Side-chain replacements in a minibinder for a Penicillium CENP-V/GFA domain-containing protein

The target is a CENP-V/GFA domain-containing protein from Penicillium.

Target sequence: MSSKVIRGSCVCEKIHYELTGPPITNIICHCDNCRKVTGSVFMANSMYTKENFKITTGEDILKTYDDKPPGSNNTVHRHFCSNCSSPVYTTSSGTPGSENMLTVTAGTMDLGNEAWKPSVEVFCIRRRAFLHPFDGTDKHEQMPQGLVSD

Starting minibinder, 94 residues: NKRLDEIYKEIKEANEEFGYSYSYFLIMSLYFSLEELDKEKSPKKRKEIAKYLDKQFDYAFKYLKKNDKGTLEDKVNKSLVNKLYDEHLKVISQ

This is the structural model for those sequences.
């Protein structure tokens, strides 16, 4: 079975990337920071291994915001387009093995309307009241162990 | 580590065959943490990573048991975590 290549880009099209193969999982996060980063009611991400993601154009205009909560061993590195502000991907550090995985903002992926669906919801305690829980997701009230920091 | 390379290939094959559940994040996270332990030479850092892994294996076994529906996927995922755990025991004994 050959690996599929999924392409994506920021709003201004100056950044392009490629993803190889299936995601590890698809995550919706309801936490406050994810809502602020997107300017929306949640953030939708696809998780990939580092080896399956590459920036093909515009790496020089990517900038990083380092989000480190006080008292946490873990830092979230939010990579965004410095020209158009699109949040493109997120990496993390401080947890063993965490540098080998990343999440890609689902809205930047070039997918057909039916191609993306969530598998996991995190920080469900923060879900906006008008939203119903998504069918078929593994649901966690906060960040489950093993995802980010511990 | 040839055994870890084999397990990684099995994880990728399972993820591709069965889809994108939370289980594959747990399994992949265990794999990368164990790979880091295997390569780490500092006794202090090895102890820290091993302690982290002990906790994560406990969580992963409990998660898979709680969510076991008896499917082929469930059996494969349990097998993968067991293989990683067996390798963990070998790596920490070095």
């Amino acid at each position: 079975m050959s690996s599929k290549v999924i392409r994506g880009s920021c709003v201004c099209e100056k950044i392009h990337y490629e993803l190889t193969g299936p995601p590890i999982t698809n995550i919706i996060c309801h936490c406050d920071n994810c809502r602020k980063v997107t300017g929306s009611v949640f953030m939708a991400n696809s998780m990939y291994t580092k080896e399956n993601f590459k920036i093909t154009t515009g790496e020089d205009i990517l900038k990083t915001y380092d989000d480190k909560p006080p008292g946490s061993n873990n830092t979230v590195h939010r990579h965004f387009c410095s020209n158009c502000s699109s949040p493109v991907y997120t990496t993390s550090s401080g947890t063993p093995g965490s540098e080998n995985m990343l999440t890609v903002t689902a809205g930047t992926m070039d997918l057909g309307n039916e191609a993306w669906k969530p598998s996991v919801e995190v920080f469900c305690i923060r879900r906006r009241a008008f939203l119903h829980p998504f069918d078929g997701t593994d649901k966690h009230e906060q960040m489950p162990q093993g995802l980010v920091s511990d | 580590n040839k055994r870890l390379d084999e397990i990684y290939k099995e994880i990728k094959e399972a993820n591709e065959e069965f889809g994108y559940s939370y289980s594959y994040f747990l399994i992949m996270s265990l794999y990368f943490s164990l790979e880091e332990l295997d390569k780490e030479k500092s006794p202090k850092k090895r102890k820290e990573i091993a302690k982290y892994l002990d906790k994560q294996f406990d969580y992963a076994f409990k998660y898979l048991k709680k969510n076991d529906k008896g499917t082929l996927e469930d059996k494969v995922n349990k097998s993968l975590v067991n293989k990683l755990y067996d390798e963990h025991l070998k790596v920490i004994s070095q």

All structures and effects described here come from computational predictions of the complex, evaluated at its interface, rather than from measurement.

The first candidate carries Phe32Leu, and predicted affinity falls sharply. In the binder's second helix, Phe32 lies against target Thr49, Gly97, Asn100 and Met101, whereas leucine reaches only Asn100 and Met101. Both side chains are hydrophobic, so the site probably needs the breadth of the aromatic ring. The starting design remains the parent sequence, the one on which further candidates are built.

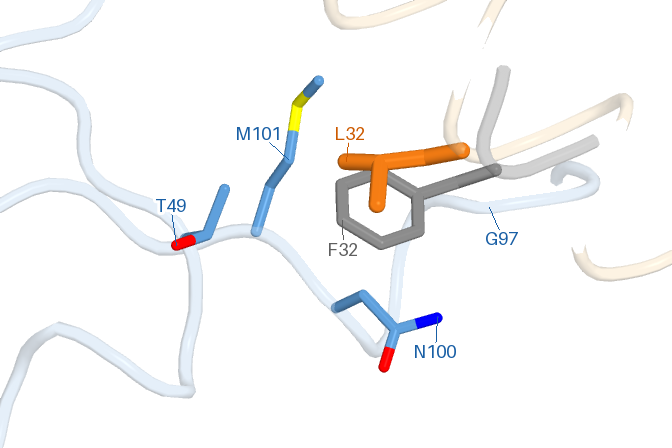
Phe32Leu is shown with target Thr49, Gly97, Asn100 and Met101, with the old side chain in gray, the new one in orange and target residues in blue. Only one of the repeated predictions is pictured each time, with dashes for its possible hydrogen bonds; a bond that most other predictions lack is treated as absent in the text.

Tyr8Lys is predicted to be deleterious. Tyr8, in the binder's first helix, rests against target Glu51 and hydrogen-bonds to it. Lysine forms a salt bridge instead, while binder Met28 loses contact with target Thr49 and Met101. In this setting, the charge pair may not make up for the lost packing, and tyrosine is retained.

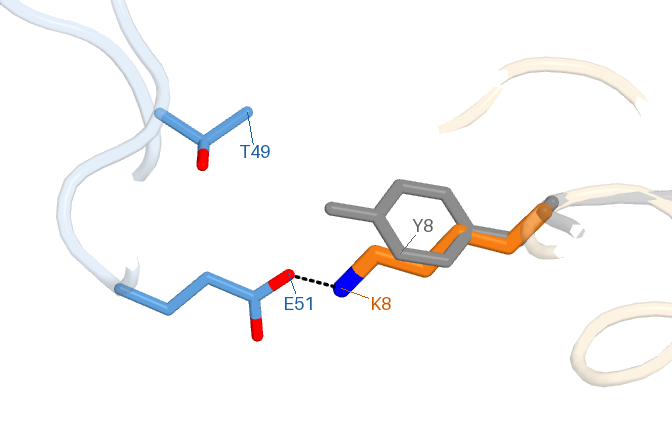
Tyr8Lys is shown beside target Thr49 and Glu51.

Tyr8Met + Lys12Leu + Tyr22Arg comes out far behind in the prediction and is set aside. The two replacements in the first helix give up the hydrogen bond and packing of Tyr8 with target Glu51, and the marginal contact of Lys12 with the same residue. In the second helix, Tyr22 sits among target Val120, Asp138, His140, Pro144 and Leu147. Arginine touches only Asp138 of these, although it keeps a hydrogen bond to the target's Gln145 backbone. Binder Tyr20, Phe25 and Met28 also lose some packing. This widespread loosening plausibly explains the result, but no single replacement can be blamed.

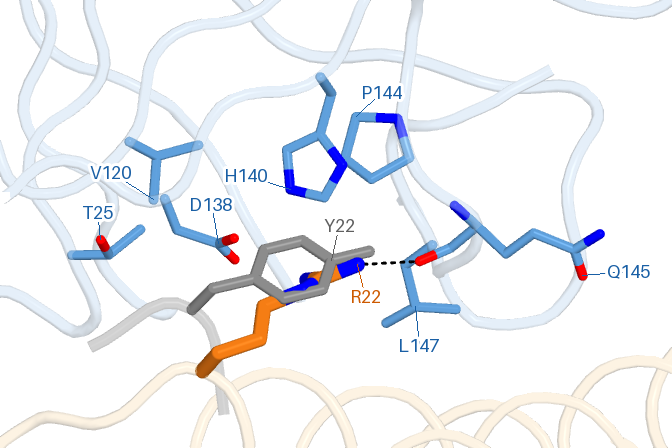
Tyr22Arg is shown among target residues including Val120, Asp138, His140, Pro144 and Gln145.

Tyr22Phe + Met28His + Tyr52Arg is expected to hurt, so the parent sequence stands. Phenylalanine preserves most of the packing at position 22 but loses target Leu147 and the hydrogen bond to Gln145. The more polar His28 keeps target Ile24 while leaving Thr49 and Met101. Arg52, in the third helix, keeps target Pro96 but loses Thr95, and binder Ser33 no longer rests against Pro96. Several modest losses may be adding up.

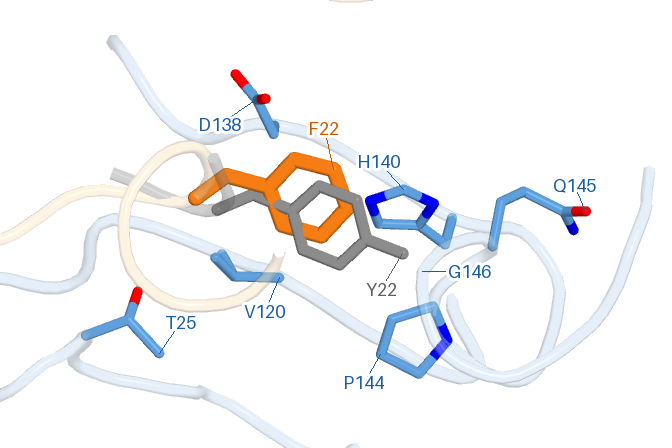
Tyr22Phe is shown with nearby target residues, including Val120, Asp138, His140, Pro144 and Gln145.

With Tyr24Met, predicted affinity rises, and this candidate becomes the parent sequence. The tyrosine, in the binder's second helix, only grazes target Ile24, whereas the flexible methionine settles against it. Elsewhere, binder Tyr22 loses its hydrogen bond to target Gln145, and binder Met28 loses contact with target Met101. Given this mixed balance, the gain may come more from removing an ill-fitting ring than from the new contact.

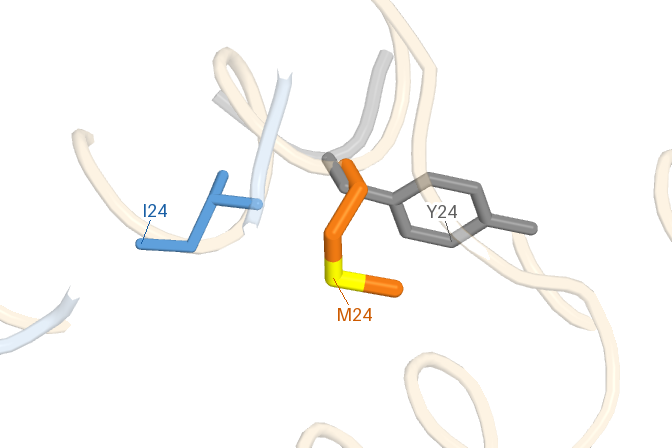
Binder replacement Tyr24Met is shown next to target Ile24.

Gln56Asn is predicted to be neutral and is not carried forward. From the third helix, binder Gln56 lies against target Gly146 and Leu147 and hydrogen-bonds to the backbone of both. The shorter asparagine keeps only the bond to Gly146, which suggests that the other contacts contribute little.

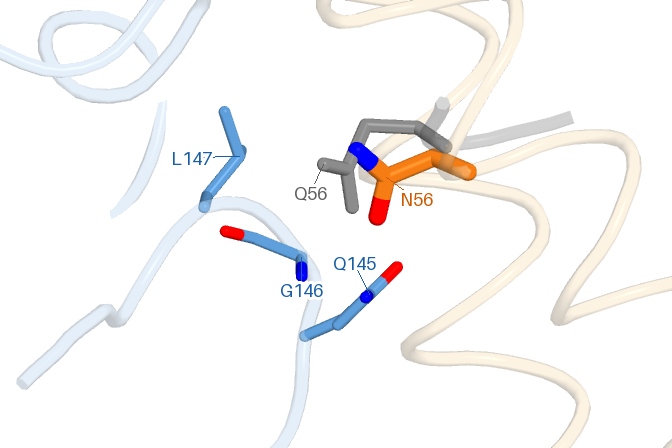
Gln56Asn is shown with target Gln145, Gly146 and Leu147.

Predicted affinity falls steeply for Asn15Leu + Met24Phe + Gln56Asp, and none of these replacements is kept. In the parent sequence, Asn15 hydrogen-bonds to the backbone of target Pro23, Met24 meets target Ile24, and Gln56 engages target Gly146 and Leu147. The candidate cannot be placed reliably on the target, so its contacts offer no explanation. Losing a hydrogen-bonding amide, restoring a ring at position 24 and bringing a negative charge near backbone carbonyls are all possible causes.

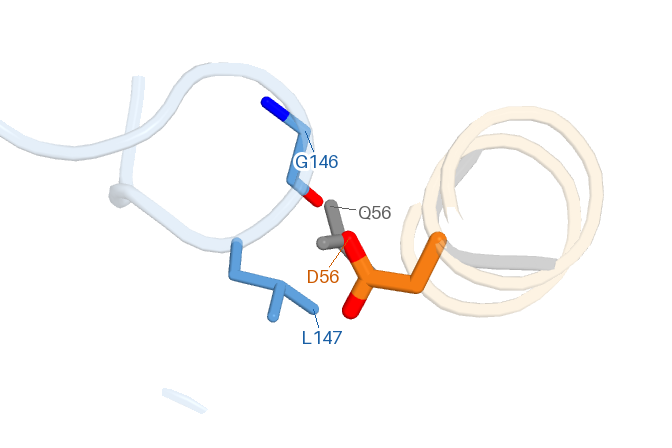
Gln56Asp is shown near target Gly146 and Leu147, with the candidate laid onto the pose of the parent sequence.

Tyr20Pro is predicted to be beneficial and joins the parent sequence. This residue lies in the loop between the binder's first two helices. Proline keeps the contacts with target Pro23, Thr25 and Asn26 but gives up Ser119 and a hydrogen bond to the Lys117 backbone. Meanwhile, binder Gln56 trades its bond to target Gly146 for packing and a hydrogen bond with Gln145. Because proline restricts the backbone, it may hold the loop in a shape that suits the target, though the contacts alone do not account for the gain.

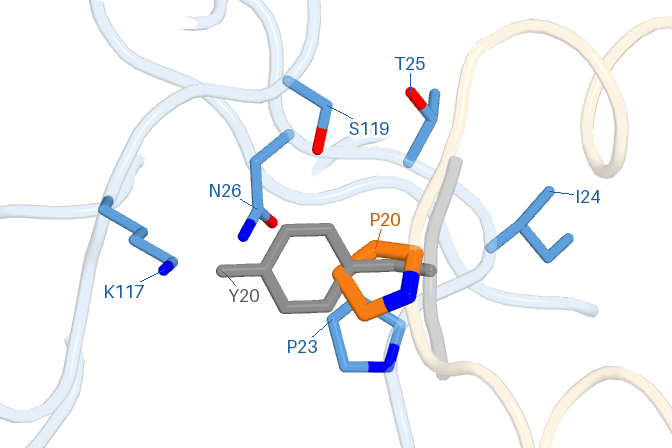
Tyr20Pro is shown with target Pro23, Ile24, Thr25, Asn26, Lys117 and Ser119.

Phe25Met leaves predicted affinity about where it was, and the parent sequence is unchanged. From the binder's second helix, either side chain reaches target Thr25, Met47, Gly146 and Leu147. This patch appears to accept a flexible hydrophobic chain as readily as a ring.

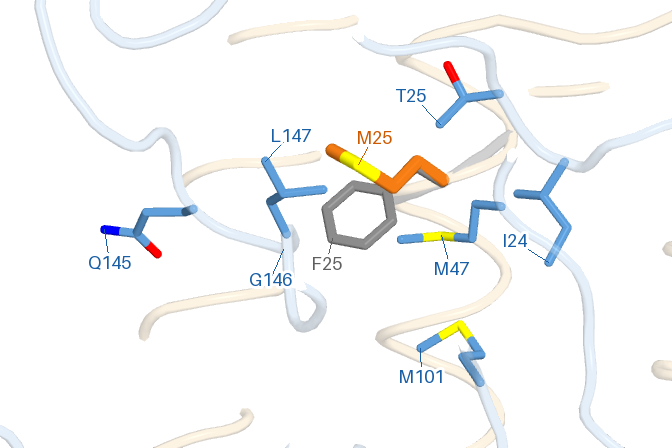
Phe25Met is shown among target residues including Thr25, Met47, Gly146 and Leu147.

Tyr8Lys + Tyr22Met + Glu36Val comes out level in the prediction and is not adopted. Lys8 again forms a salt bridge with target Glu51. Met22 keeps target Val120 and Asp138 but loses His140, Pro144 and the hydrogen bond to Gln145, which is present again in the parent sequence's model. Val36 stays against target Pro96 without glutamate's hydrogen bond to the Gly97 backbone. Binder Met28 regains target Met101, which may offset these losses. The predicted cost of Tyr8Lys alone therefore either depends on context or is masked here.

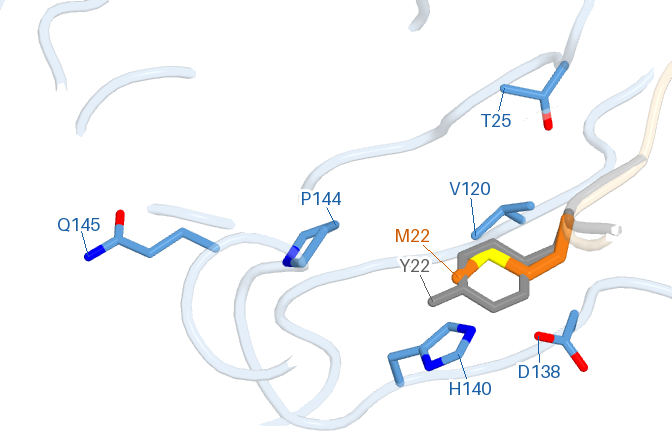
Tyr22Met is shown with target Thr25, Val120, Asp138, His140, Pro144 and Gln145.

Met24Gly is expected neither to help nor to hurt, and methionine stays. Glycine makes only glancing contact with target Ile24, while binder Met28 picks up target Met101. That the whole side chain is dispensable supports the inference that Tyr24Met helps mainly by removing tyrosine.

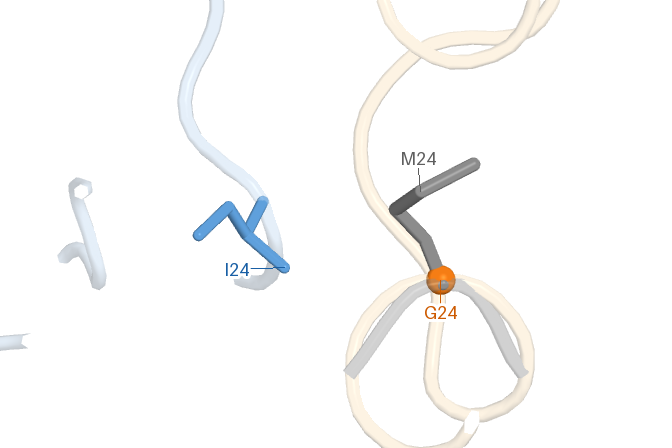
Binder replacement Met24Gly is shown beside target Ile24.

Phe25Met + Met28Tyr + Ser33Ala comes out ahead in the prediction, and all three replacements, each in the second helix, enter the parent sequence. Met25 retains target Thr25, Met47, Gly146 and Leu147, and Tyr28 meets target Ile24 and Thr49 just as methionine does. Ala33 remains against target Pro96 but cannot make serine's hydrogen bond to its backbone. No new partner explains the improvement. Since Phe25Met alone is neutral, a closer fit of the tyrosine ring or alanine's preference for helices may contribute, but their effects cannot be separated.

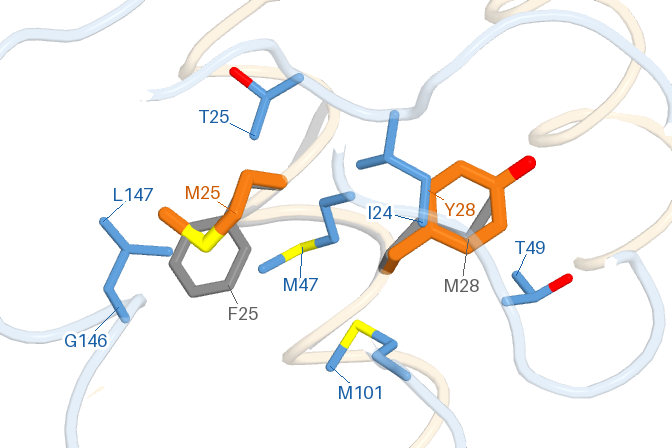
Phe25Met + Met28Tyr is shown with target residues including Ile24, Thr25, Met47, Thr49 and Leu147.

For Glu16Phe + Tyr22Leu + Gln56Ser, predicted affinity hardly moves, and the parent sequence is retained. Phe16, in the first helix, touches target Pro22 as glutamate does. Leu22 keeps target Val120, Asp138 and His140 but not Pro144, and Ser56 exchanges contact with target Gln145 for a hydrogen bond to the Gly146 backbone. Binder Met25 and Tyr52 newly reach target Ile27 and Ser149, respectively, and binder Lys55 forms a salt bridge with target Asp150. These additions may be weak or may simply balance the losses.

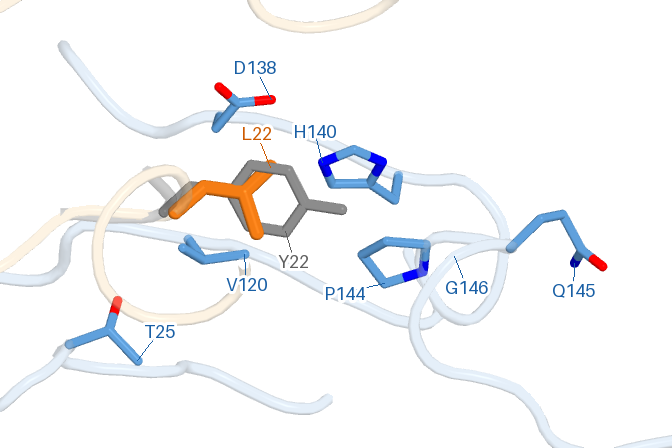
Tyr22Leu is shown among target residues including Val120, Asp138, His140 and Pro144.

Glu16Gln + Tyr28His + Lys55Arg is predicted to be neutral and is not kept. Gln16 adds target Met1 to the existing contact with Pro22, His28 keeps target Ile24 but loses Thr49, and Arg55 lacks even lysine's faint contact with target Gln145. Unless Gln16 compensates, tyrosine itself seems not to be essential at position 28.

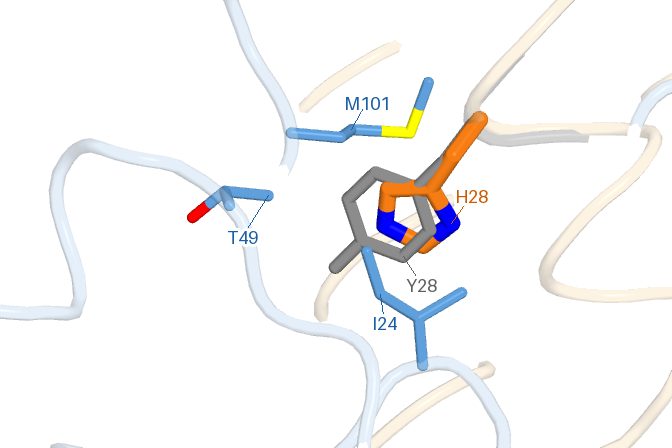
Tyr28His is shown with target Ile24, Thr49 and Met101.

Lys55Ser comes out even with the parent sequence in the prediction, so lysine remains. At this position in the third helix, both side chains merely brush target Gln145, consistent with a peripheral site where length and charge matter little.

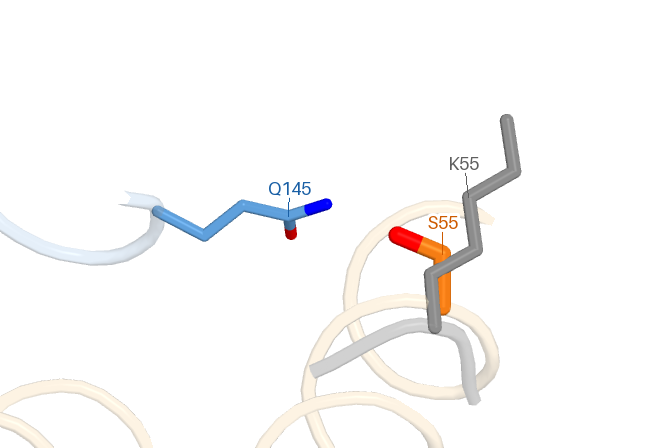
Lys55Ser is shown next to target Gln145.

The highest-ranked design of the series carries Tyr20Pro + Tyr24Met + Phe25Met + Met28Tyr + Ser33Ala, and its predicted affinity is far above that of the starting design. Its interface is modelled with confidence.

Its sequence is: NKRLDEIYKEIKEANEEFGPSYSMMLIYSLYFALEELDKEKSPKKRKEIAKYLDKQFDYAFKYLKKNDKGTLEDKVNKSLVNKLYDEHLKVISQ

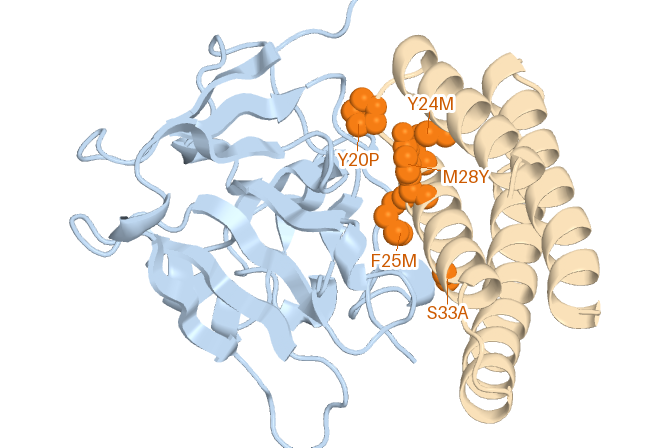
The whole complex is shown with the target in pale blue, the binder in pale orange and the side chains that differ from the start as orange spheres.

Against this target, the predictions favor a largely hydrophobic face on the binder's second helix. The clearest preference is for an aromatic ring at position 32, spanning target Thr49, Gly97, Asn100 and Met101. Position 25 takes methionine or phenylalanine against target Met47 and Leu147. Tyrosine at position 22 covers target Val120, Asp138, His140 and Pro144, although leucine and methionine are tolerated in combinations. Tyr28, over target Ile24 and Thr49, and Ala33, against target Pro96, are favored as a group with Met25. Proline is preferred at loop position 20, and methionine or even glycine serves at position 24.

Around this core, the favored design keeps hydrogen bonds from binder Tyr8 to target Glu51 and from binder Tyr63 to target Asp138. Binder Asn15, Ser21, Ser29 and Glu36 bond to the target's backbone, though their individual contributions are untested, while positions 16 and 55 appear permissive. The predictions argue against leucine at position 32, tyrosine at positions 20 and 24, and lysine as a lone replacement at position 8. Arginine at position 22, phenylalanine at 24, leucine at 15 and aspartate at 56 also warrant caution, although each is seen only within a strongly deleterious combination.